# Antibody replacements against a DUF3127 domain-containing protein

The target is a DUF3127 domain-containing protein from Bacteroidales.

Target sequence: MEIKGKIIAVLPVRDGIGKTSGNEWKSREFVLETEESRPQSVCLQLMNANIDRYAVETGMTVHVKFDISARQWDNRWFNTLTAWEVTVIKDKEDVQS

Starting antibody Fv, numbered sequentially along each chain: VH: EVKLEESGGGLVQPGGSMKLSCAASGFNFKRSVLDWVRQSPEKGLEWVAEIGSEASGGAIHYAESVKGRFTVSRDDSKSSVYLQMNSLRAEDTGIYYCSGQLFLYWGQGTLVTVSA VL: QVVLTQSPGIMSASPGEKVTITCSASSSLRSLYWFQQKPGTSPKLWIYSTSYLASGVPARFRGSGSGTSYSLTISRMEAEDAATYYCQQQAMGSNTFGGGTKLEIK

Computed backbone of the complex, before any changes:
Amino acid sequence: MEIKGKIIAVLPVRDGIGKTSGNEWKSREFVLETEESRPQSVCLQLMNANIDRYAVETGMTVHVKFDISARQWDNRWFNTLTAWEVTVIKDKEDVQS
Amino acid sequence: EVKLEESGGGLVQPGGSMKLSCAASGFNFKRSVLDWVRQSPEKGLEWVAEIGSEASGGAIHYAESVKGRFTVSRDDSKSSVYLQMNSLRAEDTGIYYCSGQLFLYWGQGTLVTVSA
Amino acid sequence: QVVLTQSPGIMSASPGEKVTITCSASSSLRSLYWFQQKPGTSPKLWIYSTSYLASGVPARFRGSGSGTSYSLTISRMEAEDAATYYCQQQAMGSNTFGGGTKLEIK
């Protein structure tokens, strides 16, 4: 799956330990606004080494390839969009230029 | 305006050493992955080395052809990335490019000639 | 390590001709990149994520493919398209380029 938009928020890194693997993991969420006539906010996450490989910043326009999965918590289902490729199409604007 | 400027190239004998530098500006260097790519008429573009941001622990990877001979490093206070090249061989001859933000930004390159 | 094989190595095309350059991967990829380079200049990102044109790339260019087989197509060759084109696979610690295709204008 893929989506294009402008990054409007970058959240702090979260971490934890995988229940099945016992391995440490890290996640960074970011929110992009779609390029539609009625823009939508979409929250995606970068996992582990991808956090550093894809240095997302507010103001960038990006193309994102991602996978969707869901997990159950307290009898509710929550979607997670995990980015596996982020391409910067337009960097953040430099007001000093 | 993004700028990447390589320096330190020149003529060196086989078995010799050379250190390349790349000074960058106009993008978030500290958070960027930096790459070295070389080019020769025989092989075209060849990826050489990659260094991650300090936030990732500065993860470092090398092409198999240069492992054990080349060392990549970075100095975020100077917005600079370096390539220390040791035990140089004729096949290391080429133009060495510094690239930022996953090959979005490129410098003009510096020529390294390894010749007896 | 993935090996990218480009074909042809060199080709010529007349203005207005359709041009197709191929890139084969030794193992399946999820995405492929293309770079354009003219003599005396640095490579430029041309096509990203298999099929998306980088900023300023003319609409006559197209990227396509999946798995181990990828292509760059020019619907109507123009003189300014004469350049060397490289395909690239990007992965952590393994950013492999193809051997290049030199495209000349007749």

All structures and effects described here come from computation, not from experiment.

## 1. Light p.Arg30Ile + p.Tyr52Asn

This candidate is predicted to bind far more weakly than the starting design, which stays the baseline. In the baseline, light Arg30 (CDR-L1) forms a salt bridge with target Asp67 and rests against target Trp84. Light Tyr52 (CDR-L2) hydrogen-bonds to target Glu2 and lies against target His63. Removing both the charge and the ring leaves no reliably placed complex, though either loss could be responsible.

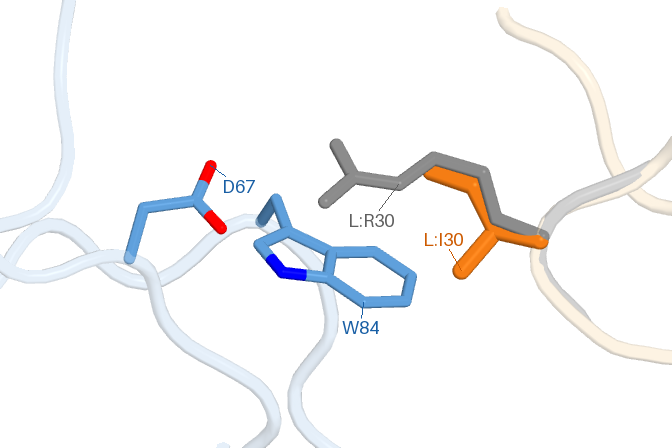
Light p.Arg30Ile overlaid on the baseline pose near target Asp67 and Trp84, with the old side chain gray, the new one orange and target residues blue. Only one of the repeated predictions is pictured each time, with dashes for its possible hydrogen bonds; some don't hold up in repeat predictions, and the text doesn't count them.

## 2. Heavy p.Glu54Lys

Predicted binding is essentially unchanged, and the baseline stands. Neither glutamate nor lysine at this CDR-H2 position keeps a steady contact with the target, which probably explains why reversing the charge matters so little.

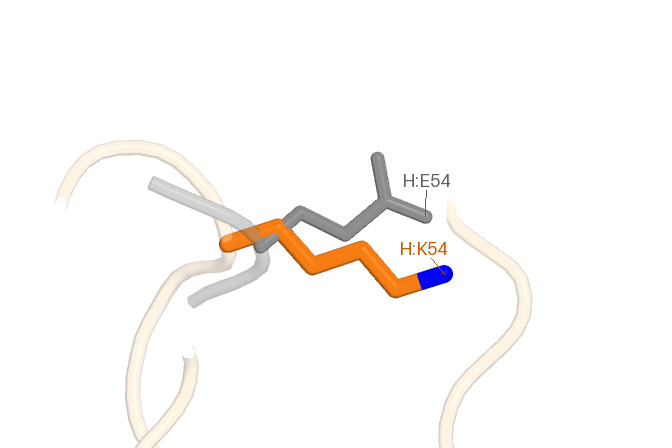
Heavy p.Glu54Lys, with no target residue near enough to be drawn.

## 3. Heavy p.Leu102Phe + light p.Thr50His + light p.Asn95Gln

Computed binding goes down sharply, so these replacements are dropped. In the baseline, heavy Leu102 (CDR-H3) nestles against target Arg53 and Tyr54, light Thr50 grazes target Lys65, and light Asn95 hydrogen-bonds to target Arg53. Each new side chain is larger, so crowding is plausible, but the candidate's pose is too uncertain to show where.

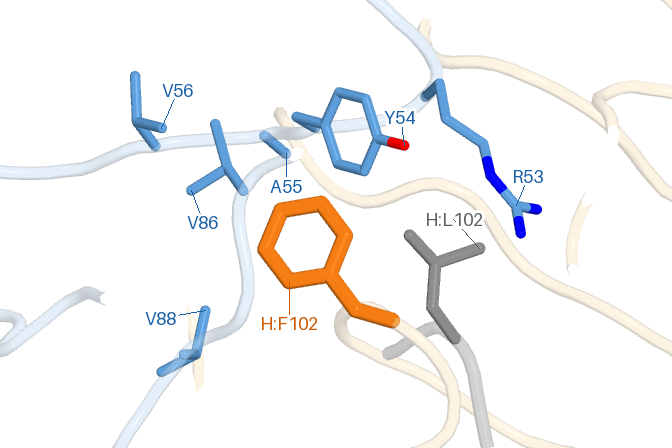
Heavy p.Leu102Phe among target Arg53, Tyr54, Val86 and Val88.

## 4. Light p.Ser31Asp

This replacement is predicted to weaken binding and is not kept. Light Ser31 (CDR-L1) hydrogen-bonds to Glu85 on a target strand. Aspartate cannot normally donate that bond, and it brings a negative charge toward another. This is a likely cause, although the new complex cannot be modelled with confidence.

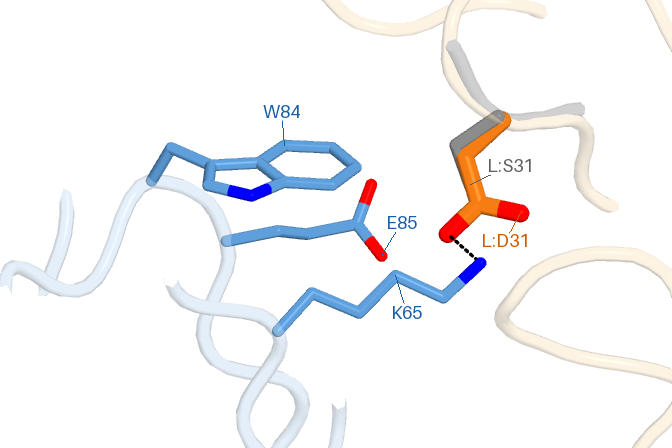
Light p.Ser31Asp near target Lys65, Trp84 and Glu85.

## 5. Heavy p.Leu102Ile + light p.Ser31Gly

Predicted binding is greatly reduced, and the baseline is retained. Glycine removes the hydroxyl that light Ser31 offers target Glu85. Isoleucine branches closer to the backbone than heavy Leu102 and may fit less well against target Arg53 and Tyr54. No dependable pose emerges, and the two effects cannot be separated.

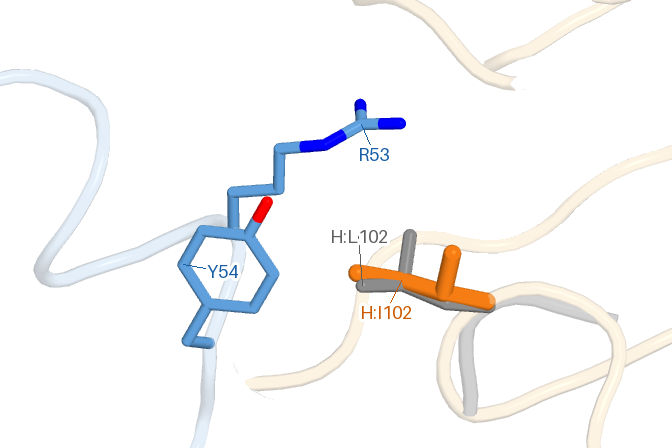
Heavy p.Leu102Ile beside target Arg53 and Tyr54.

## 6. Light p.Ser31Pro + p.Ser49Tyr

The pair is predicted to bind much worse and is discarded. Both light serines hydrogen-bond to target Glu85 in the baseline, and light Ser49 (CDR-L2) also bonds to target Thr87. Proline has no donor and constrains the loop, while tyrosine carries its hydroxyl much farther out. The pose is uncertain, but small donors appear to suit this patch.

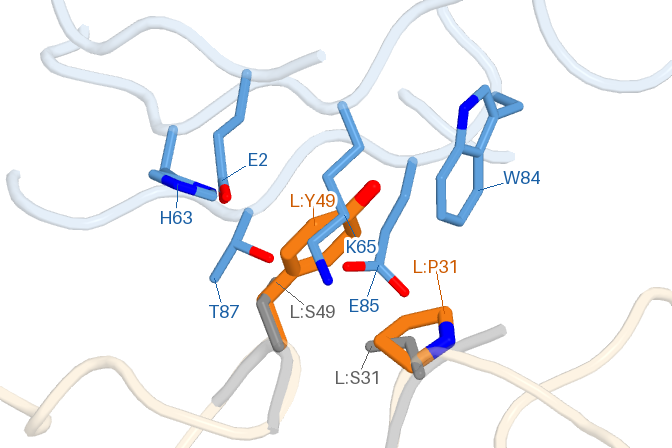
Light p.Ser31Pro and p.Ser49Tyr overlaid on the baseline pose near target Lys65, Trp84, Glu85 and Thr87.

## 7. Heavy p.Gln101Arg

Computed binding goes up, and this candidate becomes the baseline. Heavy Gln101 (CDR-H3) only brushes target Met60, Val88 and Asp91. Arginine forms salt bridges with target Glu57 and Asp91 and hydrogen-bonds to the backbone of target Ala55. Its length and positive charge seem well matched to these acidic loops. Elsewhere, light Tyr33 gains a hydrogen bond to target Thr87.

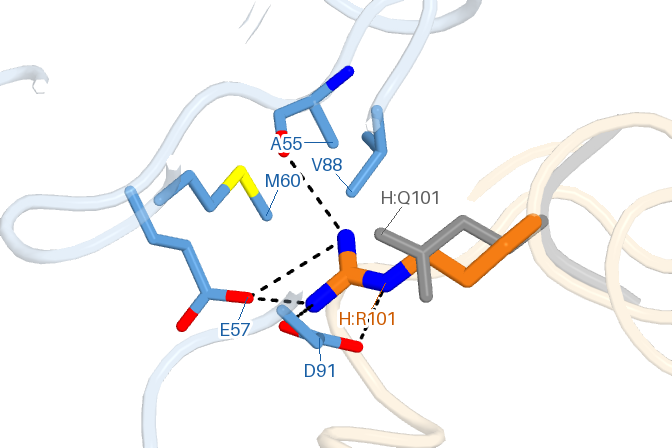
Heavy p.Gln101Arg with target Ala55, Glu57 and Asp91.

## 8. Heavy p.Phe27Ile + p.Arg101Pro

This candidate is predicted to bind far more weakly, so the baseline keeps heavy Phe27 and Arg101. Proline gives up the arginine's bonds to target Ala55, Glu57 and Asp91. Isoleucine loses the faint contacts of heavy Phe27 (CDR-H1) with target Asp91, Val95 and Ser97. Heavy Tyr105 also loses its hydrogen bond to target Asp91, although the light Ser49 backbone gains one to target Lys65. The missing salt bridges probably matter, but proline is not tested alone.

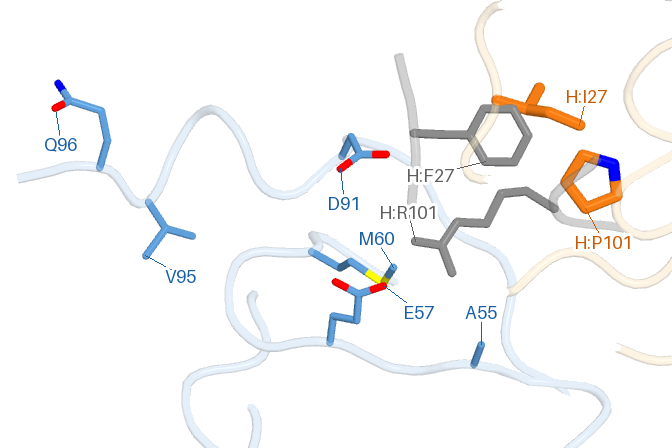
Heavy p.Phe27Ile and p.Arg101Pro near target Ala55, Glu57, Asp91 and Val95.

## 9. Heavy p.Gly52Phe + light p.Tyr33His + light p.Tyr48Phe

Predicted binding is improved, and all three replacements enter the baseline. Heavy Gly52 (CDR-H2) scarcely reaches target Asp52, whereas phenylalanine lies against both Asp52 and Arg53 of the target helix. Light His33 (CDR-L1) keeps the tyrosine's hydrogen bond to target Glu85 but not the one to target Thr87. In the framework, light Phe48 covers target His63, Thr87 and Ile89 as tyrosine does, suggesting that the hydroxyl is dispensable.

Light Ser31 and Ser49 also settle against target Trp84 and Lys65, respectively, while target Arg53 loses its salt bridge with heavy Glu50 and its close contact with heavy Val33. The added packing may outweigh these losses, but no single replacement can be credited.

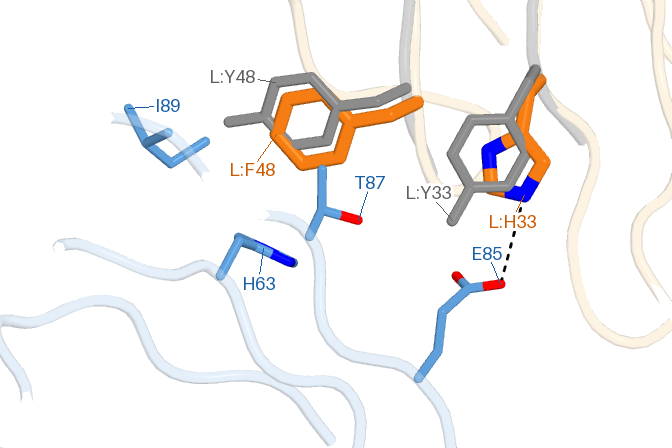
Light p.Tyr33His and p.Tyr48Phe with target His63, Glu85, Thr87 and Ile89.

## 10. Heavy p.Arg31Phe + p.Val33Thr

These CDR-H1 replacements are predicted to strengthen binding and are carried into the baseline. Heavy Arg31 touches target Glu57 but sits near the like charge of target Arg28. Phenylalanine removes that pairing and lies against target Ala55 and Glu57. Heavy Val33 only skims target Arg53, while the similarly shaped threonine hydrogen-bonds to its backbone.

Nearby, the backbones of heavy Ser53, Ser56 and Gly57 gain hydrogen bonds to target Asp52, though heavy Ser56 no longer presses against it. Less repulsion and better hydrogen bonding may both contribute.

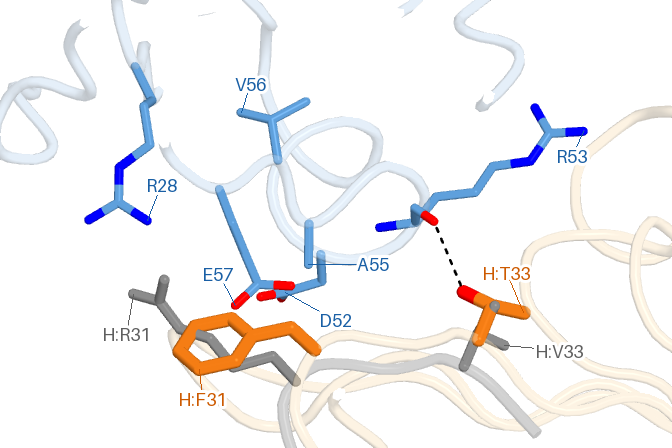
Heavy p.Arg31Phe and p.Val33Thr with target Arg28, Arg53, Ala55 and Glu57.

## 11. Light p.Met92Glu

The candidate is predicted to bind worse and is set aside. Light Met92 (CDR-L3) fits against target Ala49, Asn50 and Arg53 on the helix. Glutamate makes only glancing contact with target Ala49 and Arg53, and no salt bridge appears. Lost packing is a plausible cost in this setting.

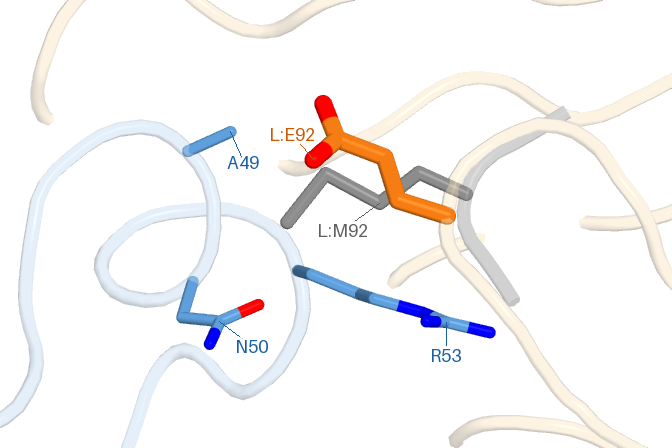
Light p.Met92Glu beside target Ala49, Asn50 and Arg53.

## 12. Heavy p.Glu54Lys + p.Leu104Val

Computed binding goes down, leaving the baseline in place. Heavy Leu104 (CDR-H3) sits against target Val88, while the shorter valine just grazes target Thr87 and Val88. Heavy Lys54 now forms a salt bridge with target Asp52, but it also approaches the positive target Lys26. The backbone hydrogen bonds from heavy Ser53, Ser56 and Gly57 to target Asp52 disappear. Together these costs seem to exceed the value of the salt bridge and of new heavy Arg101 contacts with target Met60 and Val88.

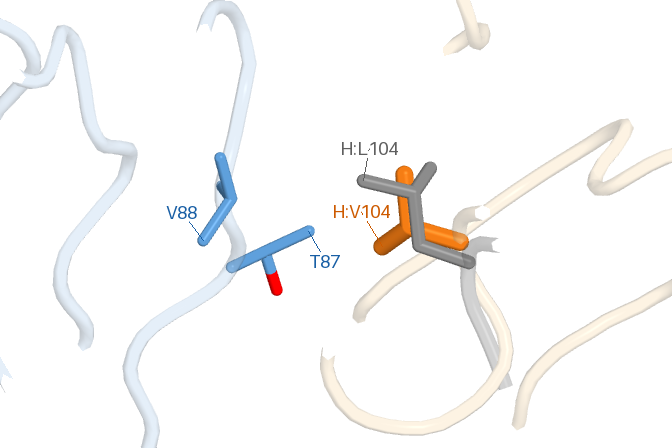
Heavy p.Leu104Val beside target Thr87 and Val88.

## 13. Heavy p.Glu54Lys + heavy p.Leu104Val + light p.Met92Glu

Predicted binding is about unchanged, so the baseline is kept. Heavy Val104 and light Glu92 again make only slight contacts. Heavy Lys54 merely brushes target Asp52, and the backbone hydrogen bonds to that residue survive. Heavy Arg101 gains contacts with target Met60 and Val88 and regains its bond to the target Ala55 backbone. This may compensate, but the contacts do not fully explain why the losses of candidates 11 and 12 vanish in combination.

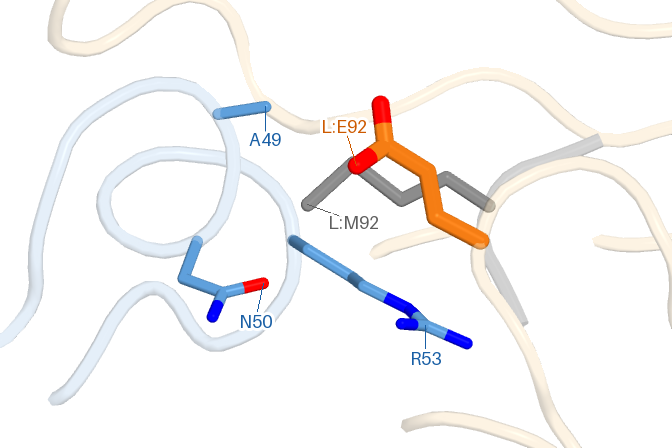
Light p.Met92Glu with target Ala49, Asn50 and Arg53.

## 14. Heavy p.Leu104Val + light p.Leu32Ile

This combination is predicted to bind more weakly and is not adopted. Valine again loosens the contact with target Val88, while light position 32 (CDR-L1) has no steady target contact with either side chain. Heavy Phe31 loses contact with target Ala55, heavy Thr33 its bond to target Arg53, and heavy Ser53 its backbone-to-backbone bond with target Asp52. New contacts from heavy Phe27 to target Asp91 and from heavy Ser56 to target Asp52 apparently fall short. Either replacement might cause these shifts.

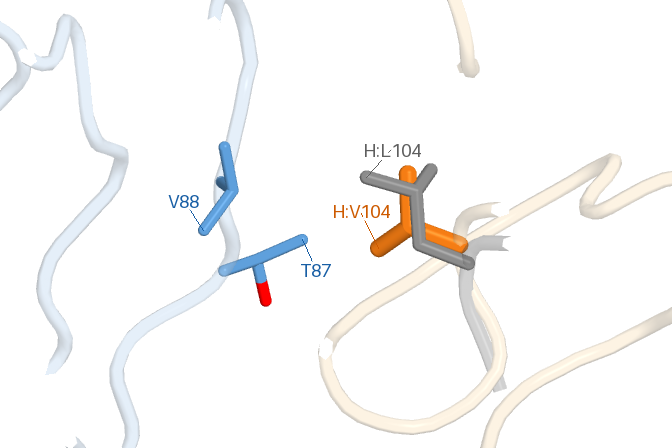
Heavy p.Leu104Val near target Thr87 and Val88.

## 15. Heavy p.Phe31Asp + p.Ser53Asp + p.Leu102Met

Predicted binding is sharply reduced, and the baseline holds. Heavy Phe31 lies against target Ala55 and Glu57, and heavy Ser53 hydrogen-bonds to target Asp52, so each new aspartate would face an acidic neighbor. Methionine also alters the shape that heavy Leu102 presents to target Arg53 and Tyr54. Repulsion is a reasonable guess, but there is no trustworthy pose to support it.

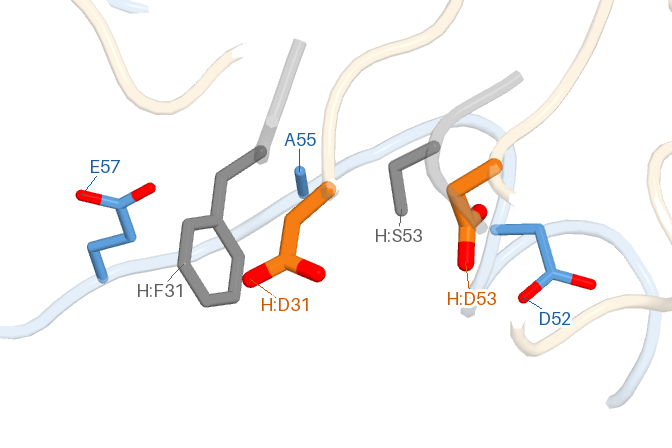
Heavy p.Phe31Asp and p.Ser53Asp near target Asp52, Ala55 and Glu57.

## 16. Heavy p.Phe31Tyr + light p.Phe48Leu

The pair is predicted to weaken binding greatly and is dropped. Tyrosine adds a hydroxyl to the heavy-chain ring that meets target Ala55 and Glu57. Leucine removes the light-chain ring covering target His63, Thr87 and Ile89. Both changes look conservative, yet the complex can no longer be placed reliably, and which one is responsible remains unresolved.

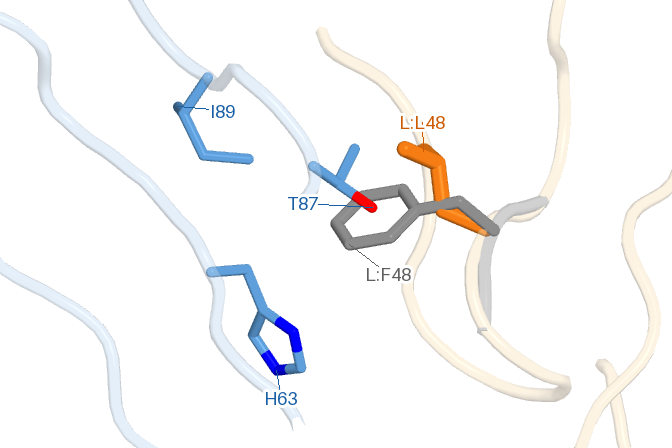
Light p.Phe48Leu overlaid on the baseline pose with target His63, Thr87 and Ile89.

## 17. Heavy p.Glu54Lys

Predicted binding stays about level, and the replacement is not kept. Heavy Glu54 has no steady target contact, and lysine only grazes target Asp52. As in candidate 2, reversing this peripheral charge seems to offer little by itself.

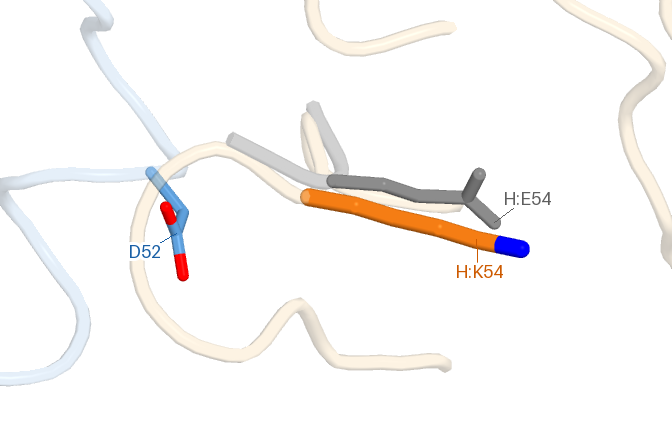
Heavy p.Glu54Lys near target Asp52.

## The resulting design

The best design is candidate 10, which carries heavy p.Arg31Phe + p.Val33Thr + p.Gly52Phe + p.Gln101Arg and light p.Tyr33His + p.Tyr48Phe. It is predicted to bind far more tightly than the starting design, with a confidently modelled interface.

Final sequence: VH: EVKLEESGGGLVQPGGSMKLSCAASGFNFKFSTLDWVRQSPEKGLEWVAEIFSEASGGAIHYAESVKGRFTVSRDDSKSSVYLQMNSLRAEDTGIYYCSGRLFLYWGQGTLVTVSA VL: QVVLTQSPGIMSASPGEKVTITCSASSSLRSLHWFQQKPGTSPKLWIFSTSYLASGVPARFRGSGSGTSYSLTISRMEAEDAATYYCQQQAMGSNTFGGGTKLEIK

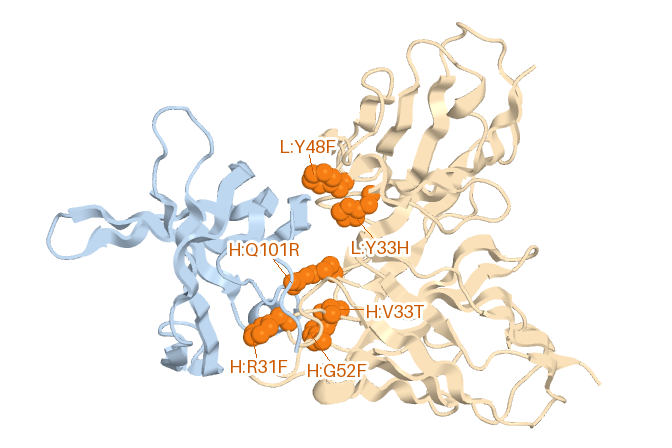
The whole final complex, with the target pale blue, the binder pale orange and side chains that differ from the start as orange spheres.

## What this target wants from a binder

At target Glu57 and Asp91, the predictions favor a long, positive side chain at heavy 101, the only gain traced to a single replacement. Heavy Asn28 and Tyr105 support it with hydrogen bonds to the same acids.

Around the target helix and the loop that follows, they favor nonpolar packing from heavy Phe31, Phe52 and Leu102 and light Met92. Heavy Thr33 bonds to the target Arg53 backbone, and the CDR-H2 backbone holds target Asp52. Heavy 54 gains nothing from charge reversal alone.

On the target strands, they favor hydrogen-bond donors at light 31, 33 and 49 for target Glu85, and an aromatic ring at light 48 over target His63, Thr87 and Ile89. Light Arg30 pairs with target Asp67, light Tyr52 meets target Glu2 and His63, and heavy Leu104 reaches target Val88.

The predictions argue most directly against aspartate at light 31, beside target Glu85. Glutamate at light 92 and valine at heavy 104 are neutral at best. Combined replacements give weaker grounds to avoid proline at heavy 101 or light 31, acids at heavy 31 and 53, bulk at light 49, loss of light Arg30 or of the rings at light 48 and 52, and reshaping of heavy Leu102.